# Interface mutations in a minibinder against a Streptomyces MafI family immunity protein

The target was a MafI family immunity protein from Streptomyces.

Target sequence: MTDHPLASSWTTTRNHLTAAMSCLTETAEIDPSGVQEWLDHNELGLAFDDLVDLGHDRELPPAFWQHLDEAAREMNLYSAALDKPHITSADLCRRHIAAASESNDTTR

Starting binder sequence: SEADRRRYRQGERALRRTLAEVEALLAAGPDAPPPEPTLDRGPPAPYTNPLKAAIVRFRNVARIFERFLERLRQ

In silico complex, binder last:
Amino acid sequence: MTDHPLASSWTTTRNHLTAAMSCLTETAEIDPSGVQEWLDHNELGLAFDDLVDLGHDRELPPAFWQHLDEAAREMNLYSAALDKPHITSADLCRRHIAAASESNDTTR
Amino acid sequence: SEADRRRYRQGERALRRTLAEVEALLAAGPDAPPPEPTLDRGPPAPYTNPLKAAIVRFRNVARIFERFLERLRQ
């Protein structure tokens, strides 16, 4: 188990998702039990989906989206594959990251 | 609510994906090689049989989605 070729990637992803979940619960009164249940079953992508959905309509610190962005990169969710899983959640996450970067770049 | 509709669609996609995986393993037969692991899903369970692992994963997704649906009715 601990020697699986993807184990390091799964651990990195889980750490980022857990960090994003902490940002969410510290900032908003949201029940994280659904996210935790997916993590308990090693459904990392579904946990990512839930976190994006929970955060999409809320004001959250940049760290929340940054951790989700790192998880998406680790899970290779931004690849060009046409029928990759979690594509809607990844697109929303990417949009939040891009919006934050544009704000930082446009100081006019 | 819009959040409930998004979560419903996510659950439907997860159910369809896991069911399709069970169907593919049934079609491939008992001699088929195990499926490639994916980055978005950690180890499903300590099972050596790929079909059993896929069935268990489907059952877990279905159980969690059913509880979401029950909360919508509550």

All structures were computed models of the binder with its target, and every binding outcome was predicted from them rather than measured.

## The first helix and the central loop

The binder was first changed by A14R, and predicted binding was impaired. A14, in the first helix, had rested against target L46, whereas the arginine formed a salt bridge with target D49. The binder shifted, losing the salt bridges from its R6 to target D53 and D57 and from its R7 to target D50. These losses probably outweighed the new pairing.

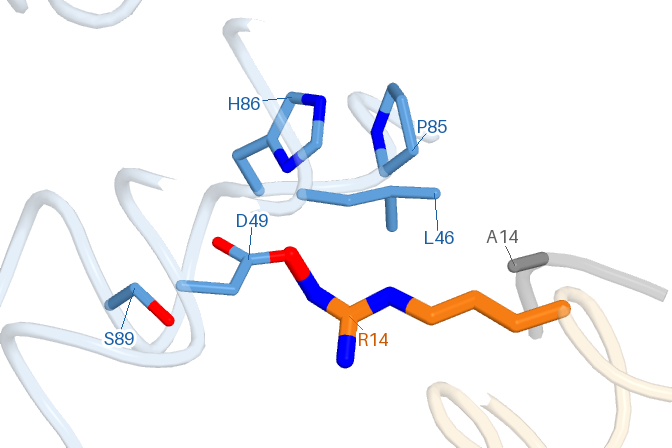
A14R near target L46, D49 and P85, with the old side chain in gray, the new one in orange and target residues in blue. These views use one predicted model apiece and draw its polar contacts as dashes; only those that persist from model to model count as bonds in the text.

T38Y, in the central loop, was assessed next, and the mutant was predicted to underperform the current lead, still the starting design. Both residues hydrogen-bonded to target W10 through their backbone, so the ring added no contact. Binder D40 gained contact with target M75, and binder R41 traded packing for a salt bridge with target E43, but neither change explained the decline.

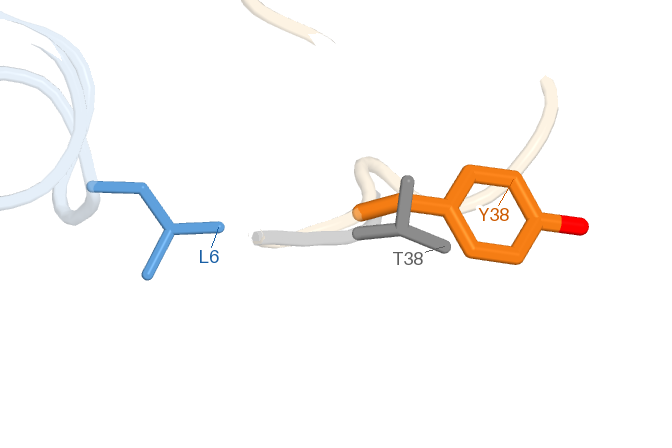
T38Y beside target L6.

## The central loop and the second helix

Together, D40E, N49F and P50E appeared favorable to modelled binding, and this mutant became the current lead. In the loop, E40 kept the backbone hydrogen bonds to target L44 and G45, while its side chain left target H86 for M75. In the second helix, N49 had lacked a stable partner, but F49 lay against target E37, W38 and H41, a patch whose rings suit an aromatic neighbor. Neither P50 nor E50 made a lasting contact.

The binder also moved. Its K52 paired with target E37, its A53 met target E43 and its V56 met target W38, while its R6 and R7 lost their salt bridges. F49 was a plausible contributor, but no mutation was tested alone, and all three were carried forward.

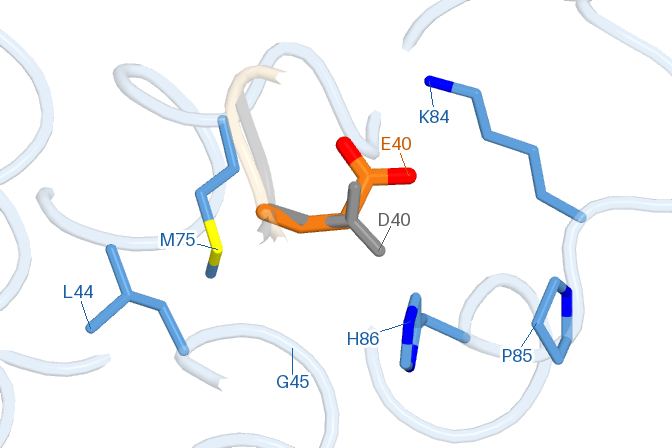
D40E among target L44, G45, M75, K84 and H86.

The current lead was changed by T38W, E40L and A53W, and severe impairment of binding was predicted. The mutant could not be placed reliably on the target, so its contacts were unknown. Previously, binder T38 and E40 had made the backbone bonds to target W10, L44 and G45, and binder A53 had fitted against target W38 and E43. Tryptophan may have crowded that last site, although the mutations could not be judged separately.

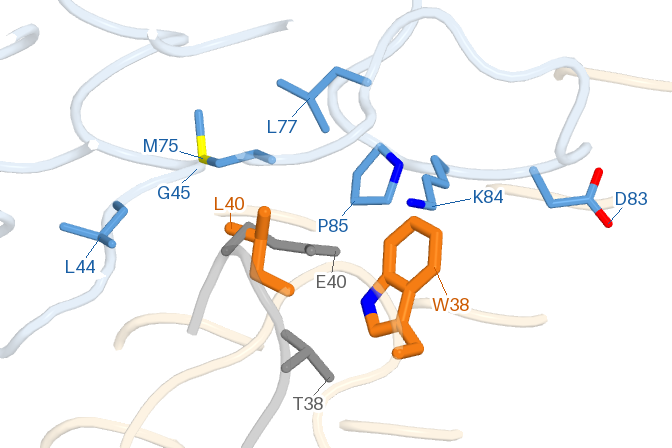
E40L and T38W laid onto the earlier design's pose, with target L44, G45, M75 and K84.

When I64Y was assessed, the mutant outperformed the current lead in predicted binding and replaced it. I64, in the second helix, had leaned on target T88. Tyrosine preserved this contact and added a hydrogen bond to target S89. A ring tipped with a hydroxyl probably suited these small polar residues by offering both packing and a bonding partner.

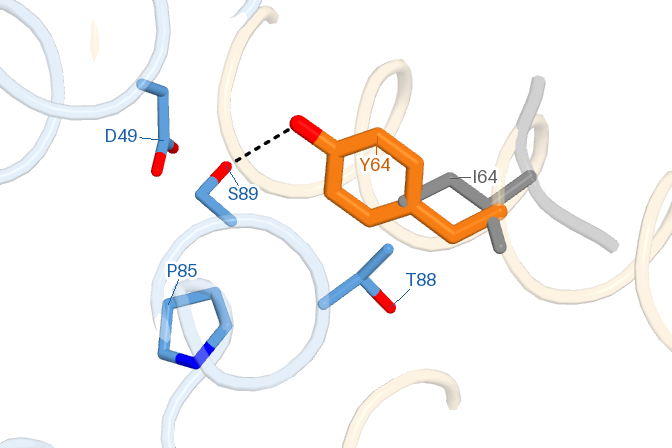
I64Y near target D49, P85, T88 and S89.

The combination of R41A, F49R and E50V seemed unfavorable to computed binding and was not kept. Binder position 41 only grazed target W10, N42 and E43 with either residue. V50 removed a negative charge close to target E43 but found no partner. R49 lay against target H41 and hydrogen-bonded to it, giving up the phenylalanine's contacts with target E37 and W38. Binder R17 and R67 gained polar contacts, while binder P43 lost its backbone bond to target N42. Reduced aromatic packing was a possible cause, though it was not isolated.

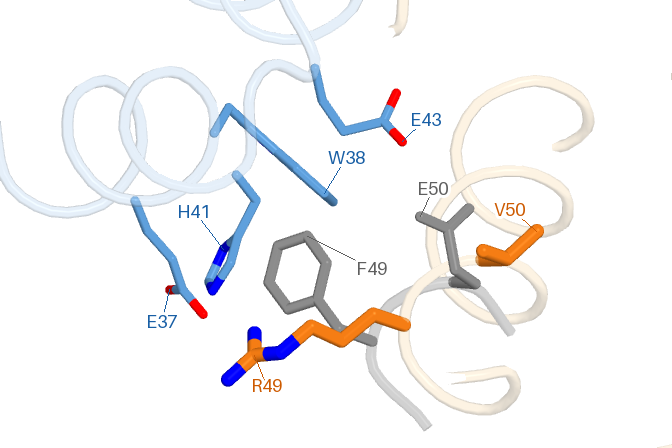
F49R and E50V with target E37, W38, H41 and E43.

## Along the first helix and the loop backbone

The binder was changed by A14Y, and weaker predicted binding followed. In the current lead's pose, A14 only brushed target D83. Tyrosine reached target L82, D83, K84 and I87 and hydrogen-bonded to the backbone of L82 and K84. Binder R17 and K52 also gained contacts. This larger footprint did not account for the result, which showed that added contacts need not improve a design.

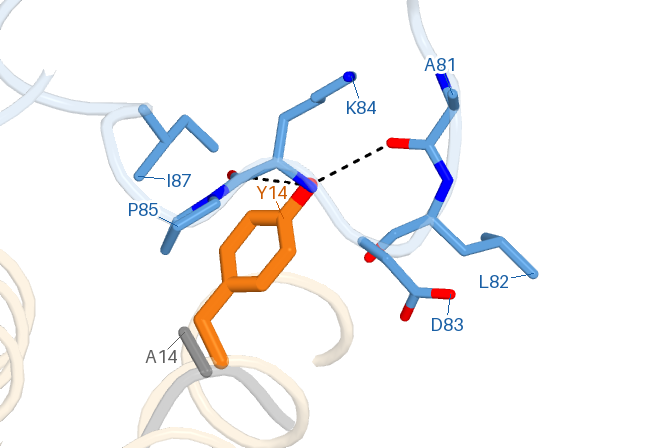
A14Y beside target L82, D83, K84 and I87.

On assessment, T38F was predicted to bind less well than the current lead. The backbone bond to target W10 persisted, binder R7 gained a salt bridge with target D91, and binder R41 settled against target E43. The contacts revealed no clear penalty. As with tyrosine, the ring found no partner, and the β-branched threonine may have supported the loop's shape better.

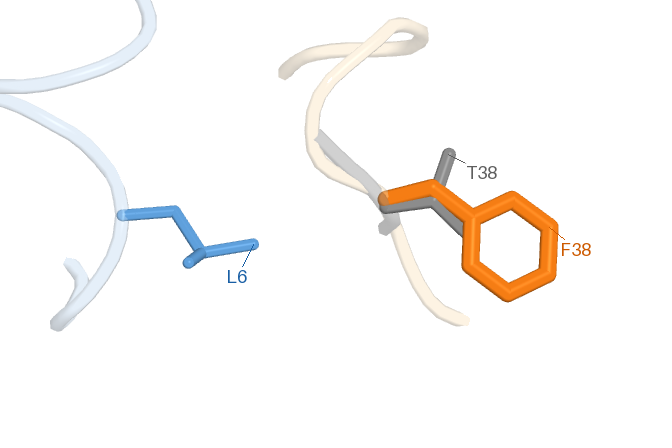
T38F beside target L6.

Placed in the current lead, E12Q appeared inconsequential for predicted binding and was not retained. Neither glutamate nor glutamine engaged the target consistently from this first-helix position, which was probably why removing the charge mattered little.

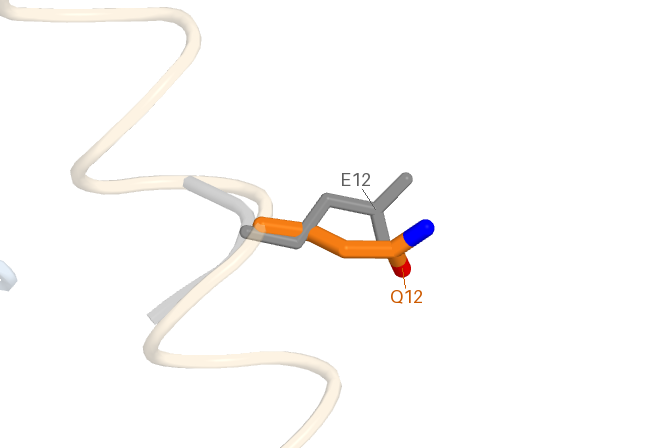
E12Q, with no target residue close enough to be drawn.

The loop was changed by G42Q, and predicted binding fell sharply. Glutamine kept the glycine's backbone pairing with target N42, added a further bond to it and pressed against target W10 and N42. Binder E40 and R41 also gained packing, but neighboring P43 lost its backbone bond to target N42. The contacts alone hardly explained so large a drop. Glycine permits backbone angles that other residues resist, so a side chain here may have strained the loop.

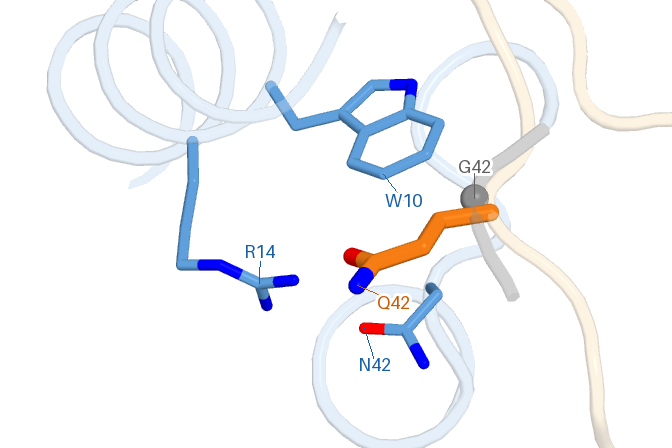
G42Q with target W10, R14 and N42.

## Charge on the two helices

E50F was assessed, and the mutant fell short of the current lead in modelled binding. E50, early in the second helix, sat close to the like charge of target E43. Phenylalanine removed that apparent repulsion but only skimmed E43, against which binder R41 now rested. The contacts left the decline unexplained, although a largely exposed position may have preferred a polar residue to a hydrophobic one.

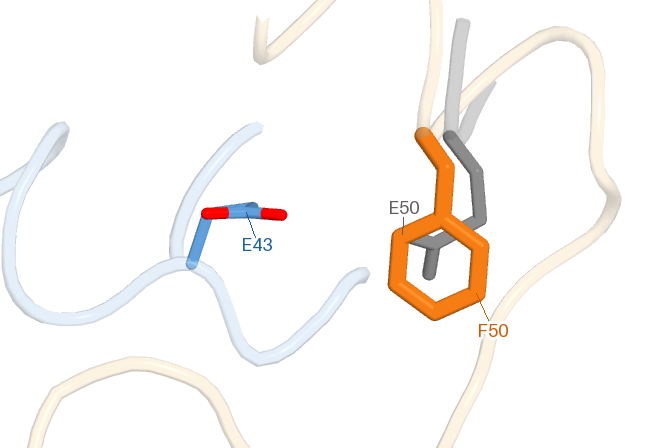
E50F beside target E43.

R57G, in the middle of the second helix, seemed detrimental to predicted binding. Arginine had formed a salt bridge with target E43 and lain along target L46 and P85, whereas glycine retained only a marginal contact with L46. The loss of both charge pairing and packing was the likely cause, perhaps compounded by glycine's tendency to destabilize helices.

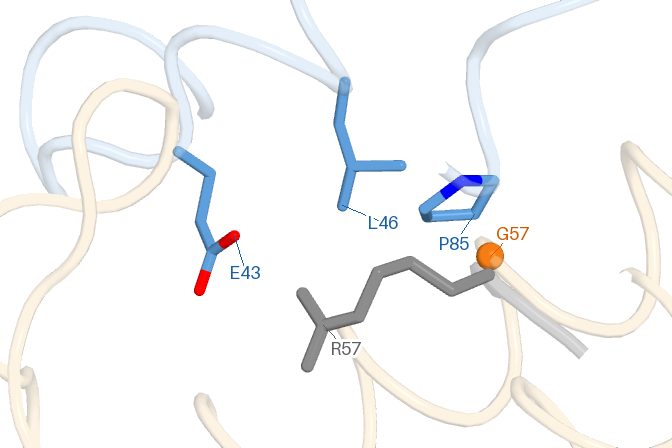
R57G with target E43, L46 and P85.

The current lead was changed by A14R, and predicted binding was enhanced, so the mutation was carried forward. Where alanine had scarcely reached target D83, arginine formed a salt bridge with it and lay against both D83 and I87. Binder R17 gained a hydrogen bond to the backbone of target D83, and binder K52 and V56 gained packing with target W38 and L46, respectively. Binder P43 lost its backbone bond to target N42.

The same mutation had been unfavorable in the starting design, where position 14 faced target L46. The intervening change of pose had apparently brought it within reach of an acidic partner that it could engage without sacrificing other salt bridges.

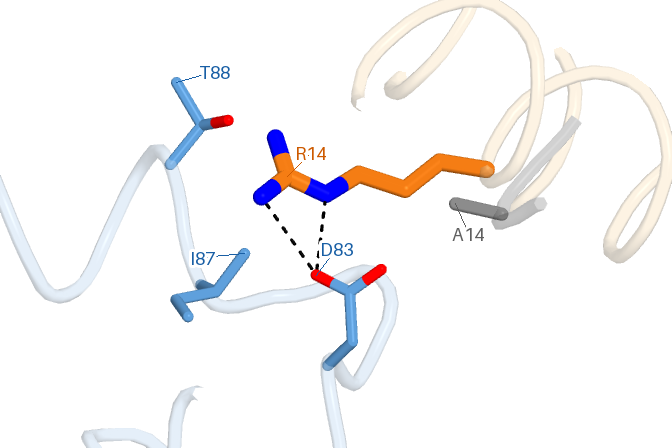
A14R near target D83, I87 and T88.

## The helix faces and the loop flanks

When A53L was assessed, the mutant was predicted to underperform the current lead by a wide margin. A53, in the second helix, had sat against target E43, and the leucine mutant yielded no dependable placement from which to read contacts. This single mutation suggested that the site had room for only a small side chain, consistent with the earlier mutant containing A53W.

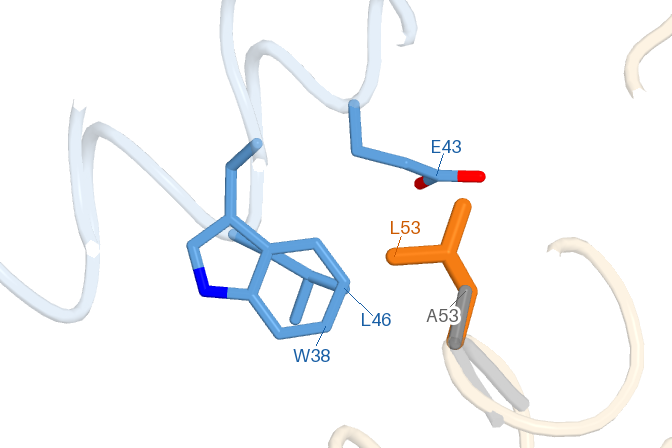
A53L laid onto the earlier design's pose, with target W38, E43 and L46.

Introduced into the current lead, V61D appeared strongly unfavorable to computed binding. Valine had made a nonpolar contact with target P85, while aspartate found no stable partner. Contacts between binder T18 and target P85, and between binder V56 and target L46, also disappeared. A carboxylate is costly to bury against a proline ring, and it probably loosened the packing of both helices on the target.

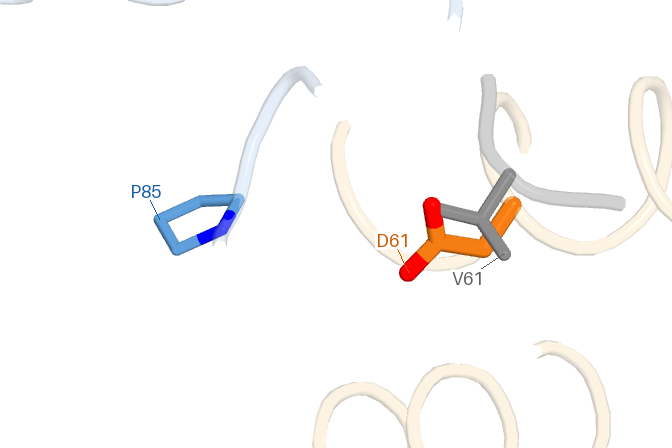
V61D beside target P85.

The first helix was changed by R13N, with no net effect on predicted binding, and the current lead kept its arginine. R13 had formed a salt bridge with target D83, which asparagine did not replace. Binder R14 and R17 also paired with D83, so the bridge from R13 may have been redundant.

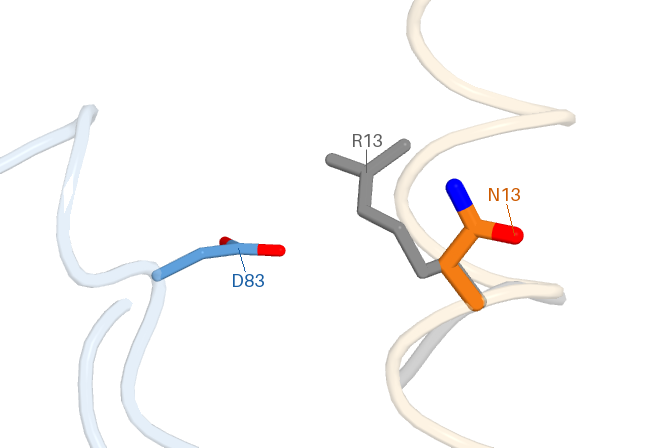
R13N beside target D83.

L39Y, A45Q and A53Y were assessed together, and the mutant was expected to bind far less well than the current lead. In the loop, Y39 kept the contact with target M75 and extended to target L6 and S9, while Q45 stayed against target H41 and added a hydrogen bond to its backbone. Y53 spread from target E43 to W38 and H41, hydrogen-bonding to the histidine. However, binder F49 lost its packing with target E37 and W38, and binder K52 also lost W38. Y53 may have displaced these neighbors, in keeping with the other enlargements of A53, but its share was not isolated.

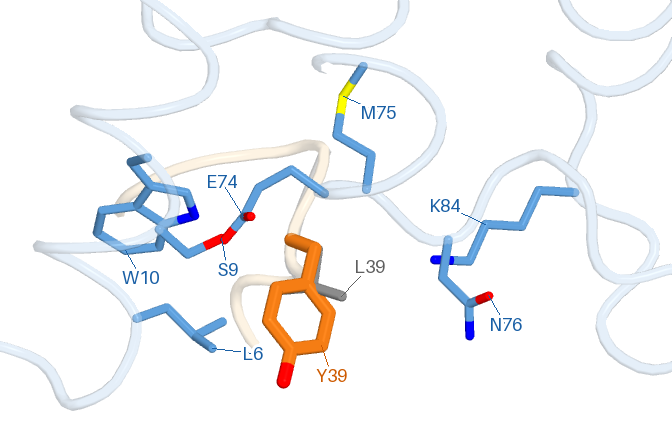
L39Y among target L6, S9, W10 and M75.

## The complete interface

The best design carried A14R, D40E, N49F, P50E and I64Y. It was predicted to bind far better than the starting design, and its interface was modelled with confidence.

Final binder sequence: SEADRRRYRQGERRLRRTLAEVEALLAAGPDAPPPEPTLERGPPAPYTFELKAAIVRFRNVARYFERFLERLRQ

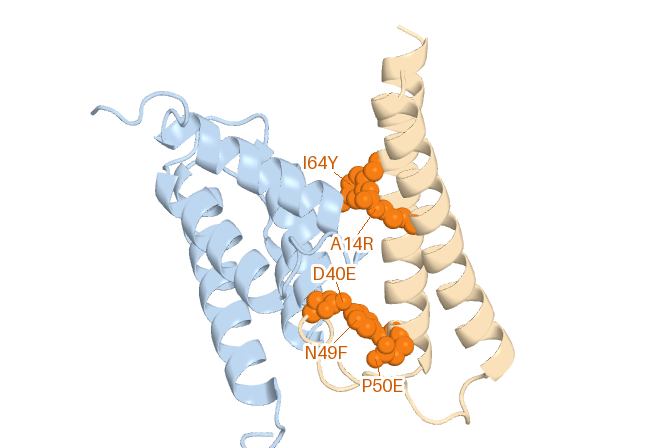
The whole final complex, with the target in pale blue, the binder in pale orange and the side chains that differ from the start as orange spheres.

The predictions favored a binder loop that attached through its backbone, with T38 bonded to target W10, E40 to target L44 and G45, and G42 to target N42. Threonine was preferred to aromatic residues at binder position 38, and glycine was strongly preferred to glutamine at 42.

On the binder's second helix, the favored arrangement had an aromatic residue at 49 against target E37, W38 and H41, although that evidence came only from combined mutations. It also had a small residue at 53, arginine at 57 paired with target E43, a nonpolar residue at 61 against target P85, and tyrosine at 64 reaching target T88 and S89. On the first helix, arginine at 14 was favored once the pose brought it near target D83, while positions 12 and 13 each tolerated a neutral polar replacement.

The predictions disfavored bulk at binder position 53, a negative charge at 61, glycine at 57, and aromatic rings at 14, 38 or 50. Larger side chains were best reserved for sites where they could meet a chemically matched partner without disturbing the loop or the packing around target W38 and P85.